The target is bacterial ferrous iron transport protein A: MLRPLSDLKSGERGIVRELQGGRRLAARLAGLGLTPGALVGVVHNYGRGPLTVAVLHTRVALGLGQAARVLVETTEAER

The starting antibody Fv, numbered sequentially along each chain, is: VH: EVQLVQSGAEVKKPGESLRISCKGSGYNFAYSAIEWVRQMPGKGLEWMGDIDVYDSEITYSPSFQGHVTISADKSISTAYLQWSSLKASDTAMYYCARDTLSSSYGLDYWGQGTLVTVSS VL: DIVMTQTPLSLPVTPGEPASISCKSSQSFPNDYEEKYSLTWYLQKPGQSPQLLIYWISRRASGVPDRFSGSGSGTDFTLKISRVEAEDVGVYYCQNSSPDSITFGQGTKLEIK

All structures and binding effects here come from computed models of the complex, not from measurements.

With heavy D52W, heavy E57W and light S101Q in place, the binder is predicted to underperform the starting design, our first template. Two acidic CDR-H2 side chains become bulky indoles, but neither design settles into a reliable pose, so contacts cannot explain the drop.

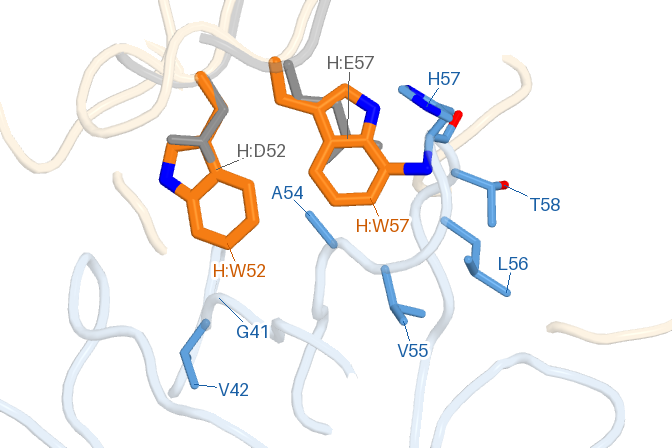
Heavy D52W and E57W near target Gly41, Val42 and Ala54 to Thr58, with the old binder laid onto the new pose, old side chains gray, new ones orange and target residues blue. Only one of the repeated predictions is pictured each time, with dashes for its possible hydrogen bonds; the text follows the consensus of the predictions, so the two can differ.

If the binder acquires heavy Y31S, light S98F and light D100K, the complex is expected to be about as stable as before. CDR-H1 loses a ring while CDR-L3 gains one and reverses a charge. The placement remains uncertain, and the template stays.

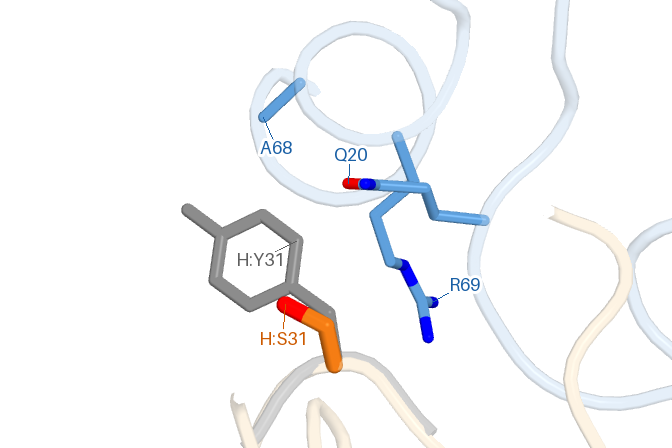
Heavy Y31S with target Gln20, Ala68 and Arg69.

For the heavy S32D, E35L and D52Y variant, predicted binding is worse. These edits rearrange the negative charge across CDR-H1 and CDR-H2, again without a pose firm enough to interpret, and they are dropped.

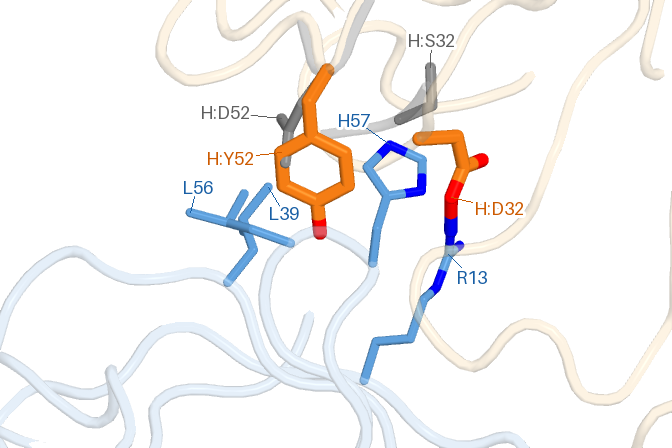
Heavy D52Y and S32D near target Arg13, Leu39, Leu56 and His57, with the old binder laid onto the new pose.

With heavy A33N, Y54T and T100N, the modelled binder falls short of the template. Each heavy loop receives a small polar side chain, but no dependable interface emerges to tell us why it fares worse. The starting design remains.

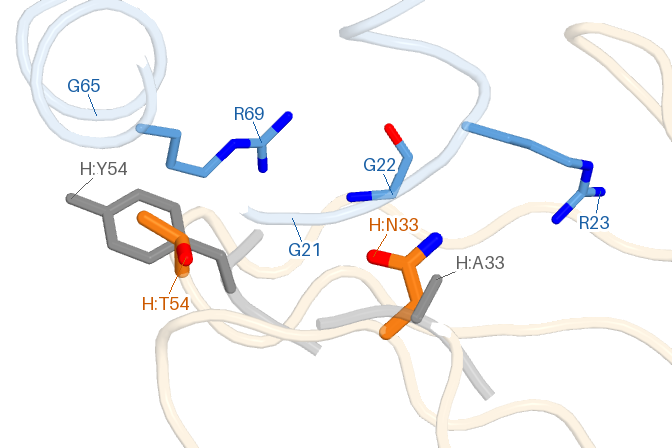
Heavy Y54T and A33N with target Gly21 to Arg23, Gly65 and Arg69.

Given heavy L101W, heavy S104G and light E34F, the complex is predicted to be more stable, and there is now a pose we can read. Heavy Trp101 in CDR-H3 lies against target Glu18 and Pro36, whereas heavy Gly104 and light Phe34 make no consistent contact. The broad indole plausibly anchors the loop between the target's strand and proline, though the trial does not separate the edits. All three enter the template.

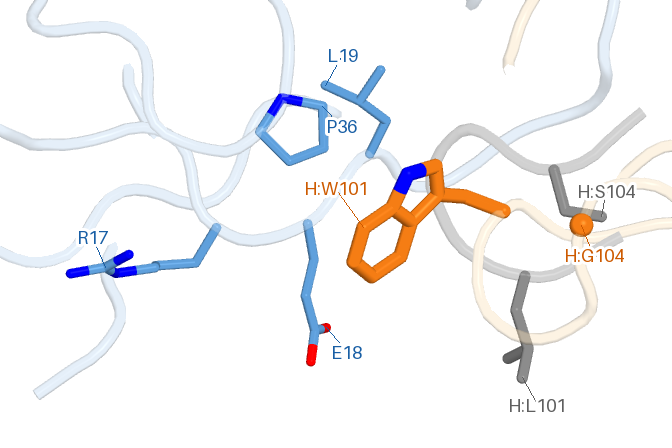
Heavy L101W and S104G with target Arg17, Glu18, Leu19 and Pro36.

For the heavy D99G, heavy S103M and light S101T variant, the modelled interface binds better, and this becomes the template. Heavy Gly99 gives up the aspartate's salt bridge to target Arg23, heavy position 103 stays off the target, and light position 101 still only grazes that arginine.

Elsewhere, heavy Trp101 spreads onto target Val16 and Leu19, and heavy Asp52 hydrogen-bonds to the backbone of target Gly22. Heavy Tyr31 loses its backbone bond to target Gly21, and heavy Asp50 its salt bridge to target Arg24. Perhaps a more flexible CDR-H3 seats the indole well enough to outweigh these losses.

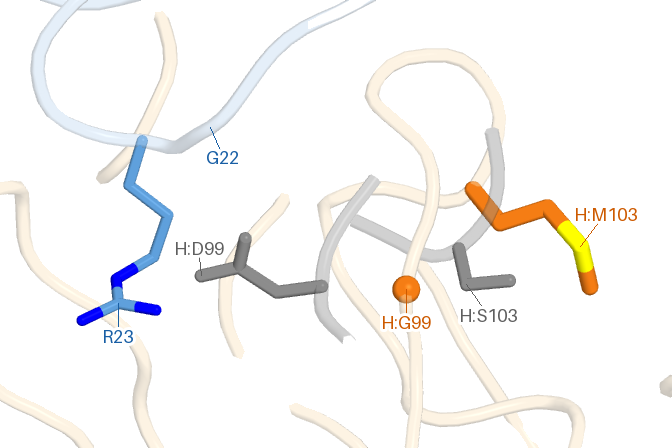
Heavy D99G and S103M with target Gly22 and Arg23.

With heavy D108A, light F29L and light E35G in place, the binder is predicted to outbind the template. None of these positions holds the target before or after, so the effect is probably indirect. In CDR-L1, light Tyr33 moves from target Pro36 to Ala26, and light Phe34 takes over the proline. Heavy Glu57 gains a salt bridge to target Arg24, while heavy Asp52 releases target Gly22 and heavy Trp101 leaves target Thr35. The edits are carried forward.

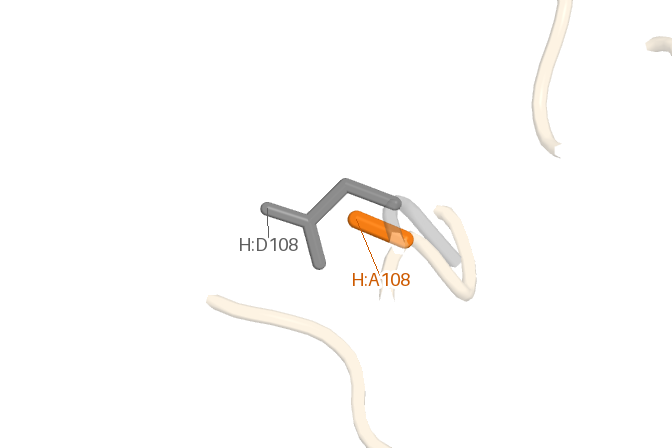
Heavy D108A, with no target residue close enough to be drawn.

Assuming the binder acquires heavy E35S, heavy T59Y and light S98W, the complex is expected to be less stable. Heavy Ser35 cannot replace the glutamate's salt bridge to target Arg23, and heavy Tyr59 rests against target Arg24 where threonine made a hydrogen bond. Light Trp98 covers target Arg23, Ala26 and Ala27, and the backbone bond to that arginine passes to light Asp100. Extra packing seems a poor exchange for polar partners here, and the template is unchanged.

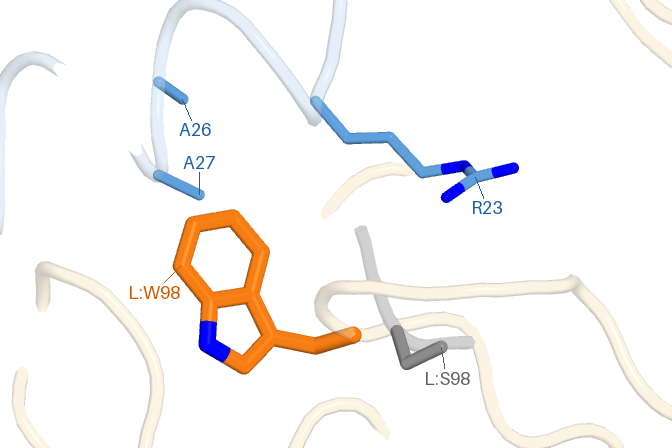
Light S98W with target Arg23, Ala26 and Ala27.

For the heavy Y54E, E57R and Y105W variant, predicted binding is far worse. Heavy Glu54 only brushes target Arg69, where tyrosine lay across both Gly65 and Arg69. Heavy Arg57 forfeits the salt bridges to target Arg24 and Arg28, and may be repelled by them. Heavy Trp105 keeps the tyrosine's packing but loses its hydrogen bonds to the backbone of target Gly21 and Gly22. Any of these could be costly, and none is kept.

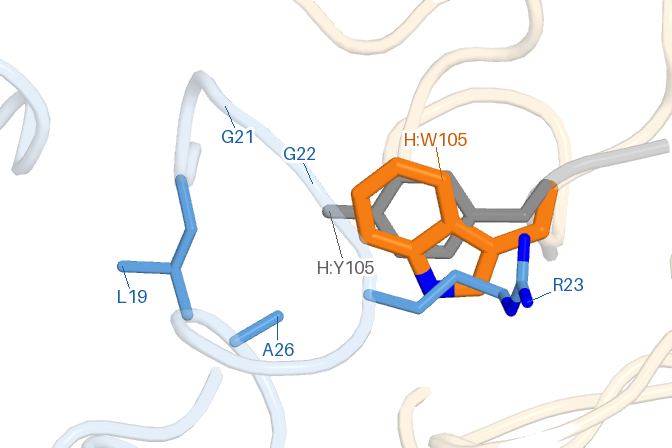
Heavy Y105W with target Leu19, Gly21 to Arg23 and Ala26.

With heavy Y31W, D50H and S102Y, the modelled binder falls far below the template and is set aside. Heavy His50 offers target Arg23 a hydrogen bond in place of a salt bridge. Heavy Trp31 retains target Gln20 and Arg69 and gains a backbone bond to Gly21, but loses Ala68. Heavy Tyr102 loses the serine's faint contact with target Glu18. The missing charge is a reasonable suspect, although these modest changes do not fully explain so large a drop.

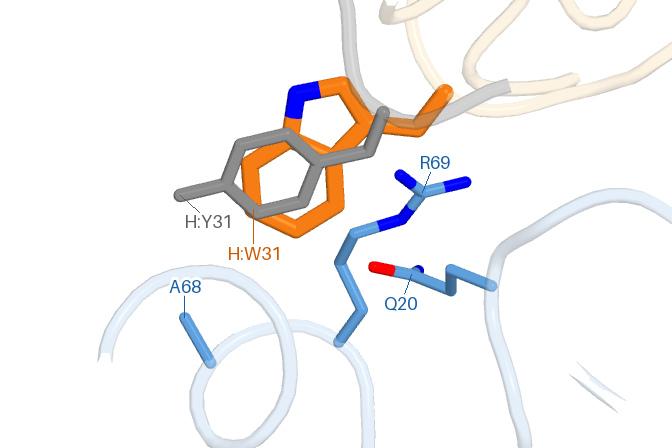
Heavy Y31W with target Gln20, Ala68 and Arg69.

If the binder takes on heavy W101Y, light S97E and light I102W, the complex is predicted to be much less stable. Heavy Tyr101 keeps target Leu19 but abandons Val16, Arg17, Glu18 and Pro36 for Gly21, Arg23 and Ala26. Light Glu97 fails to engage target Arg23, which the serine just reached, while light Trp102 leans on it as isoleucine did. Heavy Tyr105 also loses its packing against target Gly21, suggesting that the new tyrosine crowds it while leaving the strand uncovered. The template stands.

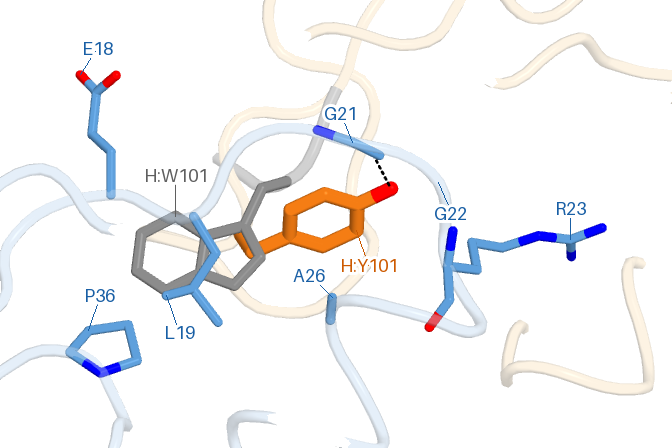
Heavy W101Y with target Glu18, Leu19, Gly21 to Arg23, Ala26 and Pro36.

For the heavy E35I, heavy Y105H and light P99L variant, the computed interface binds far worse. Heavy Ile35 loses the salt bridge to target Arg23. Heavy His105 touches only that arginine, without the tyrosine's hold on target Gly21, Gly22 and Ala26. Light Leu99 keeps the proline's contacts and adds packing and a backbone bond to target Arg23, apparently too little to compensate. The edits are discarded.

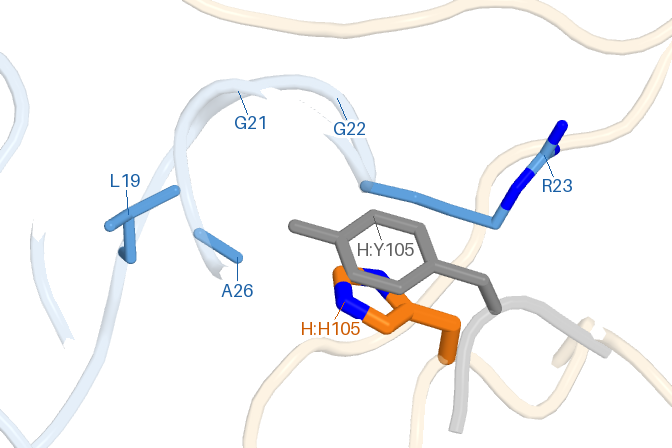
Heavy Y105H with target Leu19, Gly21 to Arg23 and Ala26.

With heavy D50L, heavy Y54F and light I102Q in place, the binder is expected to underperform the template, which is retained. Heavy Phe54 still covers target Gly65 and Arg69, and light Gln102 still meets target Arg23. Heavy Leu50 touches that arginine but cannot pair with its charge, which seems the likeliest cost. Other contacts shift too, including loss of the hydrogen bond from heavy Thr59 to target Arg24.

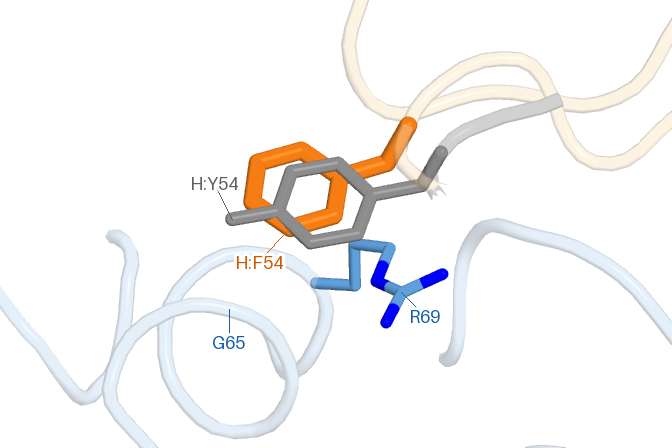
Heavy Y54F with target Gly65 and Arg69.

Given heavy Y54N, heavy Y105N and light S98D, the modelled complex is far less stable. Heavy Asn54 keeps target Arg69 but loses Gly65, and heavy Asn105 retains only target Arg23. Light Asp98 preserves the serine's backbone bond to that arginine without adding a salt bridge. Glycines expose backbone on which a ring can lie flat, and asparagine is probably too small to cover it. Nothing is carried forward.

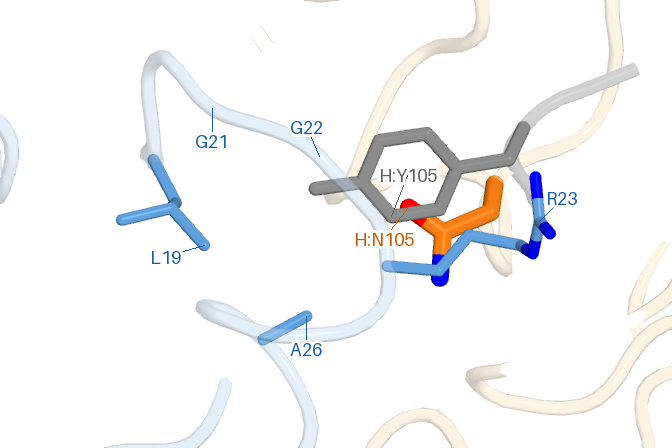
Heavy Y105N with target Leu19, Gly21 to Arg23 and Ala26.

For the heavy E35P, heavy Y54P and light F34V variant, predicted binding is weaker, so the template stays. Heavy Pro35 loses the salt bridge to target Arg23, heavy Pro54 loses target Gly65, and light Val34 slips from target Pro36 to Thr35. Heavy Asp55 gains a salt bridge to target Arg69 as heavy Glu57 loses its pairing with target Arg28. The prolines may also strain the backbone, so the cause is hard to assign.

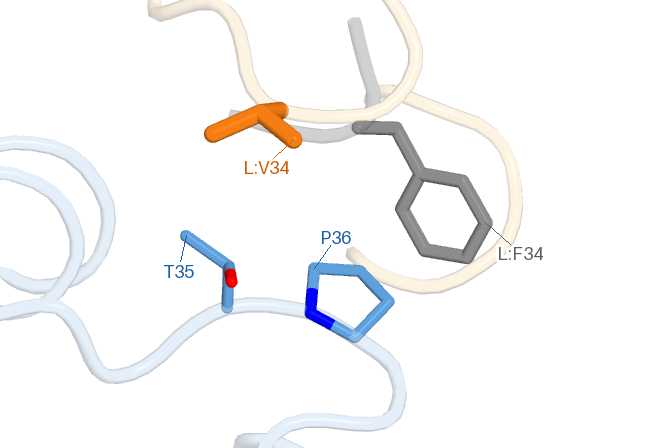
Light F34V with target Thr35 and Pro36.

With heavy W101L, light L29F and light F34E, all returns to starting residues, the binder is predicted to trail the template. Heavy Leu101 holds target Glu18, Leu19 and Pro36 but no longer reaches Val16 or Arg17. Light Glu34 lets go of target Pro36, and light position 29 remains out of contact. New hydrogen bonds from heavy Leu101 and Ser102 to target Glu18 seem not to replace the aromatic surface, and the edits are dropped.

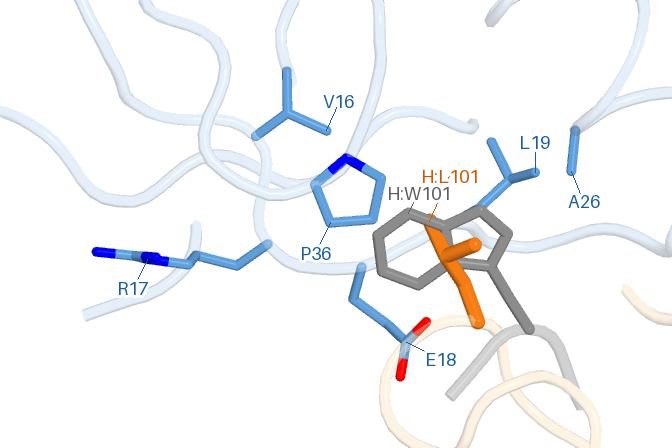
Heavy W101L with target Val16 to Leu19, Ala26 and Pro36.

Assuming the binder acquires heavy W101L, light F34E and light T101S, the complex is again expected to be less stable. Heavy Leu101 covers only target Leu19 and Pro36, light Glu34 skims target Thr35 and Pro36, and light Ser101 loses a marginal contact with target Arg23. Together with the previous trial, this suggests that heavy Trp101, light Phe34 or both matter, without distinguishing between them. The template keeps both.

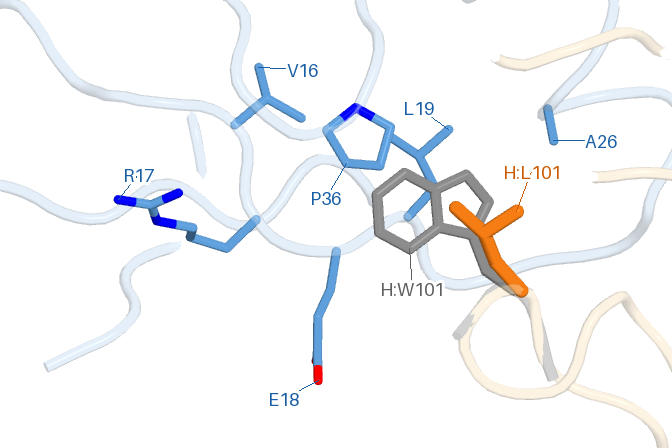
Heavy W101L beside target Val16 to Leu19, Ala26 and Pro36.

The best design overall is the template from the seventh trial, carrying heavy D99G, L101W, S103M, S104G and D108A with light F29L, E34F, E35G and S101T. It is predicted to bind far better than the start, although confidence in its interface is only moderate.

Its sequence is: VH: EVQLVQSGAEVKKPGESLRISCKGSGYNFAYSAIEWVRQMPGKGLEWMGDIDVYDSEITYSPSFQGHVTISADKSISTAYLQWSSLKASDTAMYYCARGTWSMGYGLAYWGQGTLVTVSS VL: DIVMTQTPLSLPVTPGEPASISCKSSQSLPNDYFGKYSLTWYLQKPGQSPQLLIYWISRRASGVPDRFSGSGSGTDFTLKISRVEAEDVGVYYCQNSSPDTITFGQGTKLEIK

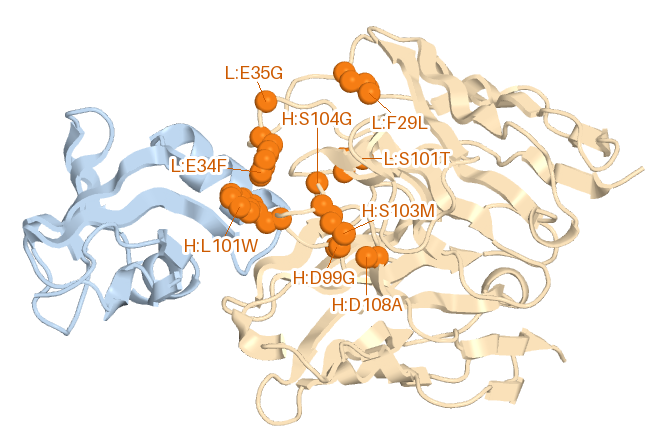
The whole final complex, with the target pale blue, the binder pale orange and side chains that differ from the start as orange spheres.

What the predictions favor against this target is acidic partners for its arginines, flanked by aromatic rings. Because the edits always come in groups, each positional preference is an inference. Heavy Glu35 and Asp50 pair with target Arg23, heavy Glu57 with target Arg24 and Arg28, and heavy Asp52 with target Arg69. Heavy Thr59 adds a hydrogen bond to target Arg24, and light Ser98, Pro99 and Ile102 line the same helix. Not every acid is needed, since heavy Asp99 disappears in a trial that improves predicted binding.

Among the rings, the models favor tryptophan at heavy 101 across target Val16 to Leu19 and Pro36, with light Phe34 sharing the proline. At heavy 105 they favor tyrosine, which both covers target Gly21 and Gly22 and hydrogen-bonds to their backbone. Heavy Tyr31 and Tyr54 supply flat surfaces around target Arg69, and light Tyr33 meets target Ala26. The predictions argue against removing the negative charge at heavy 35, 50 or 57, shrinking the rings at heavy 54, 101 or 105 or light 34, and treating tyrosine and tryptophan as interchangeable in CDR-H3.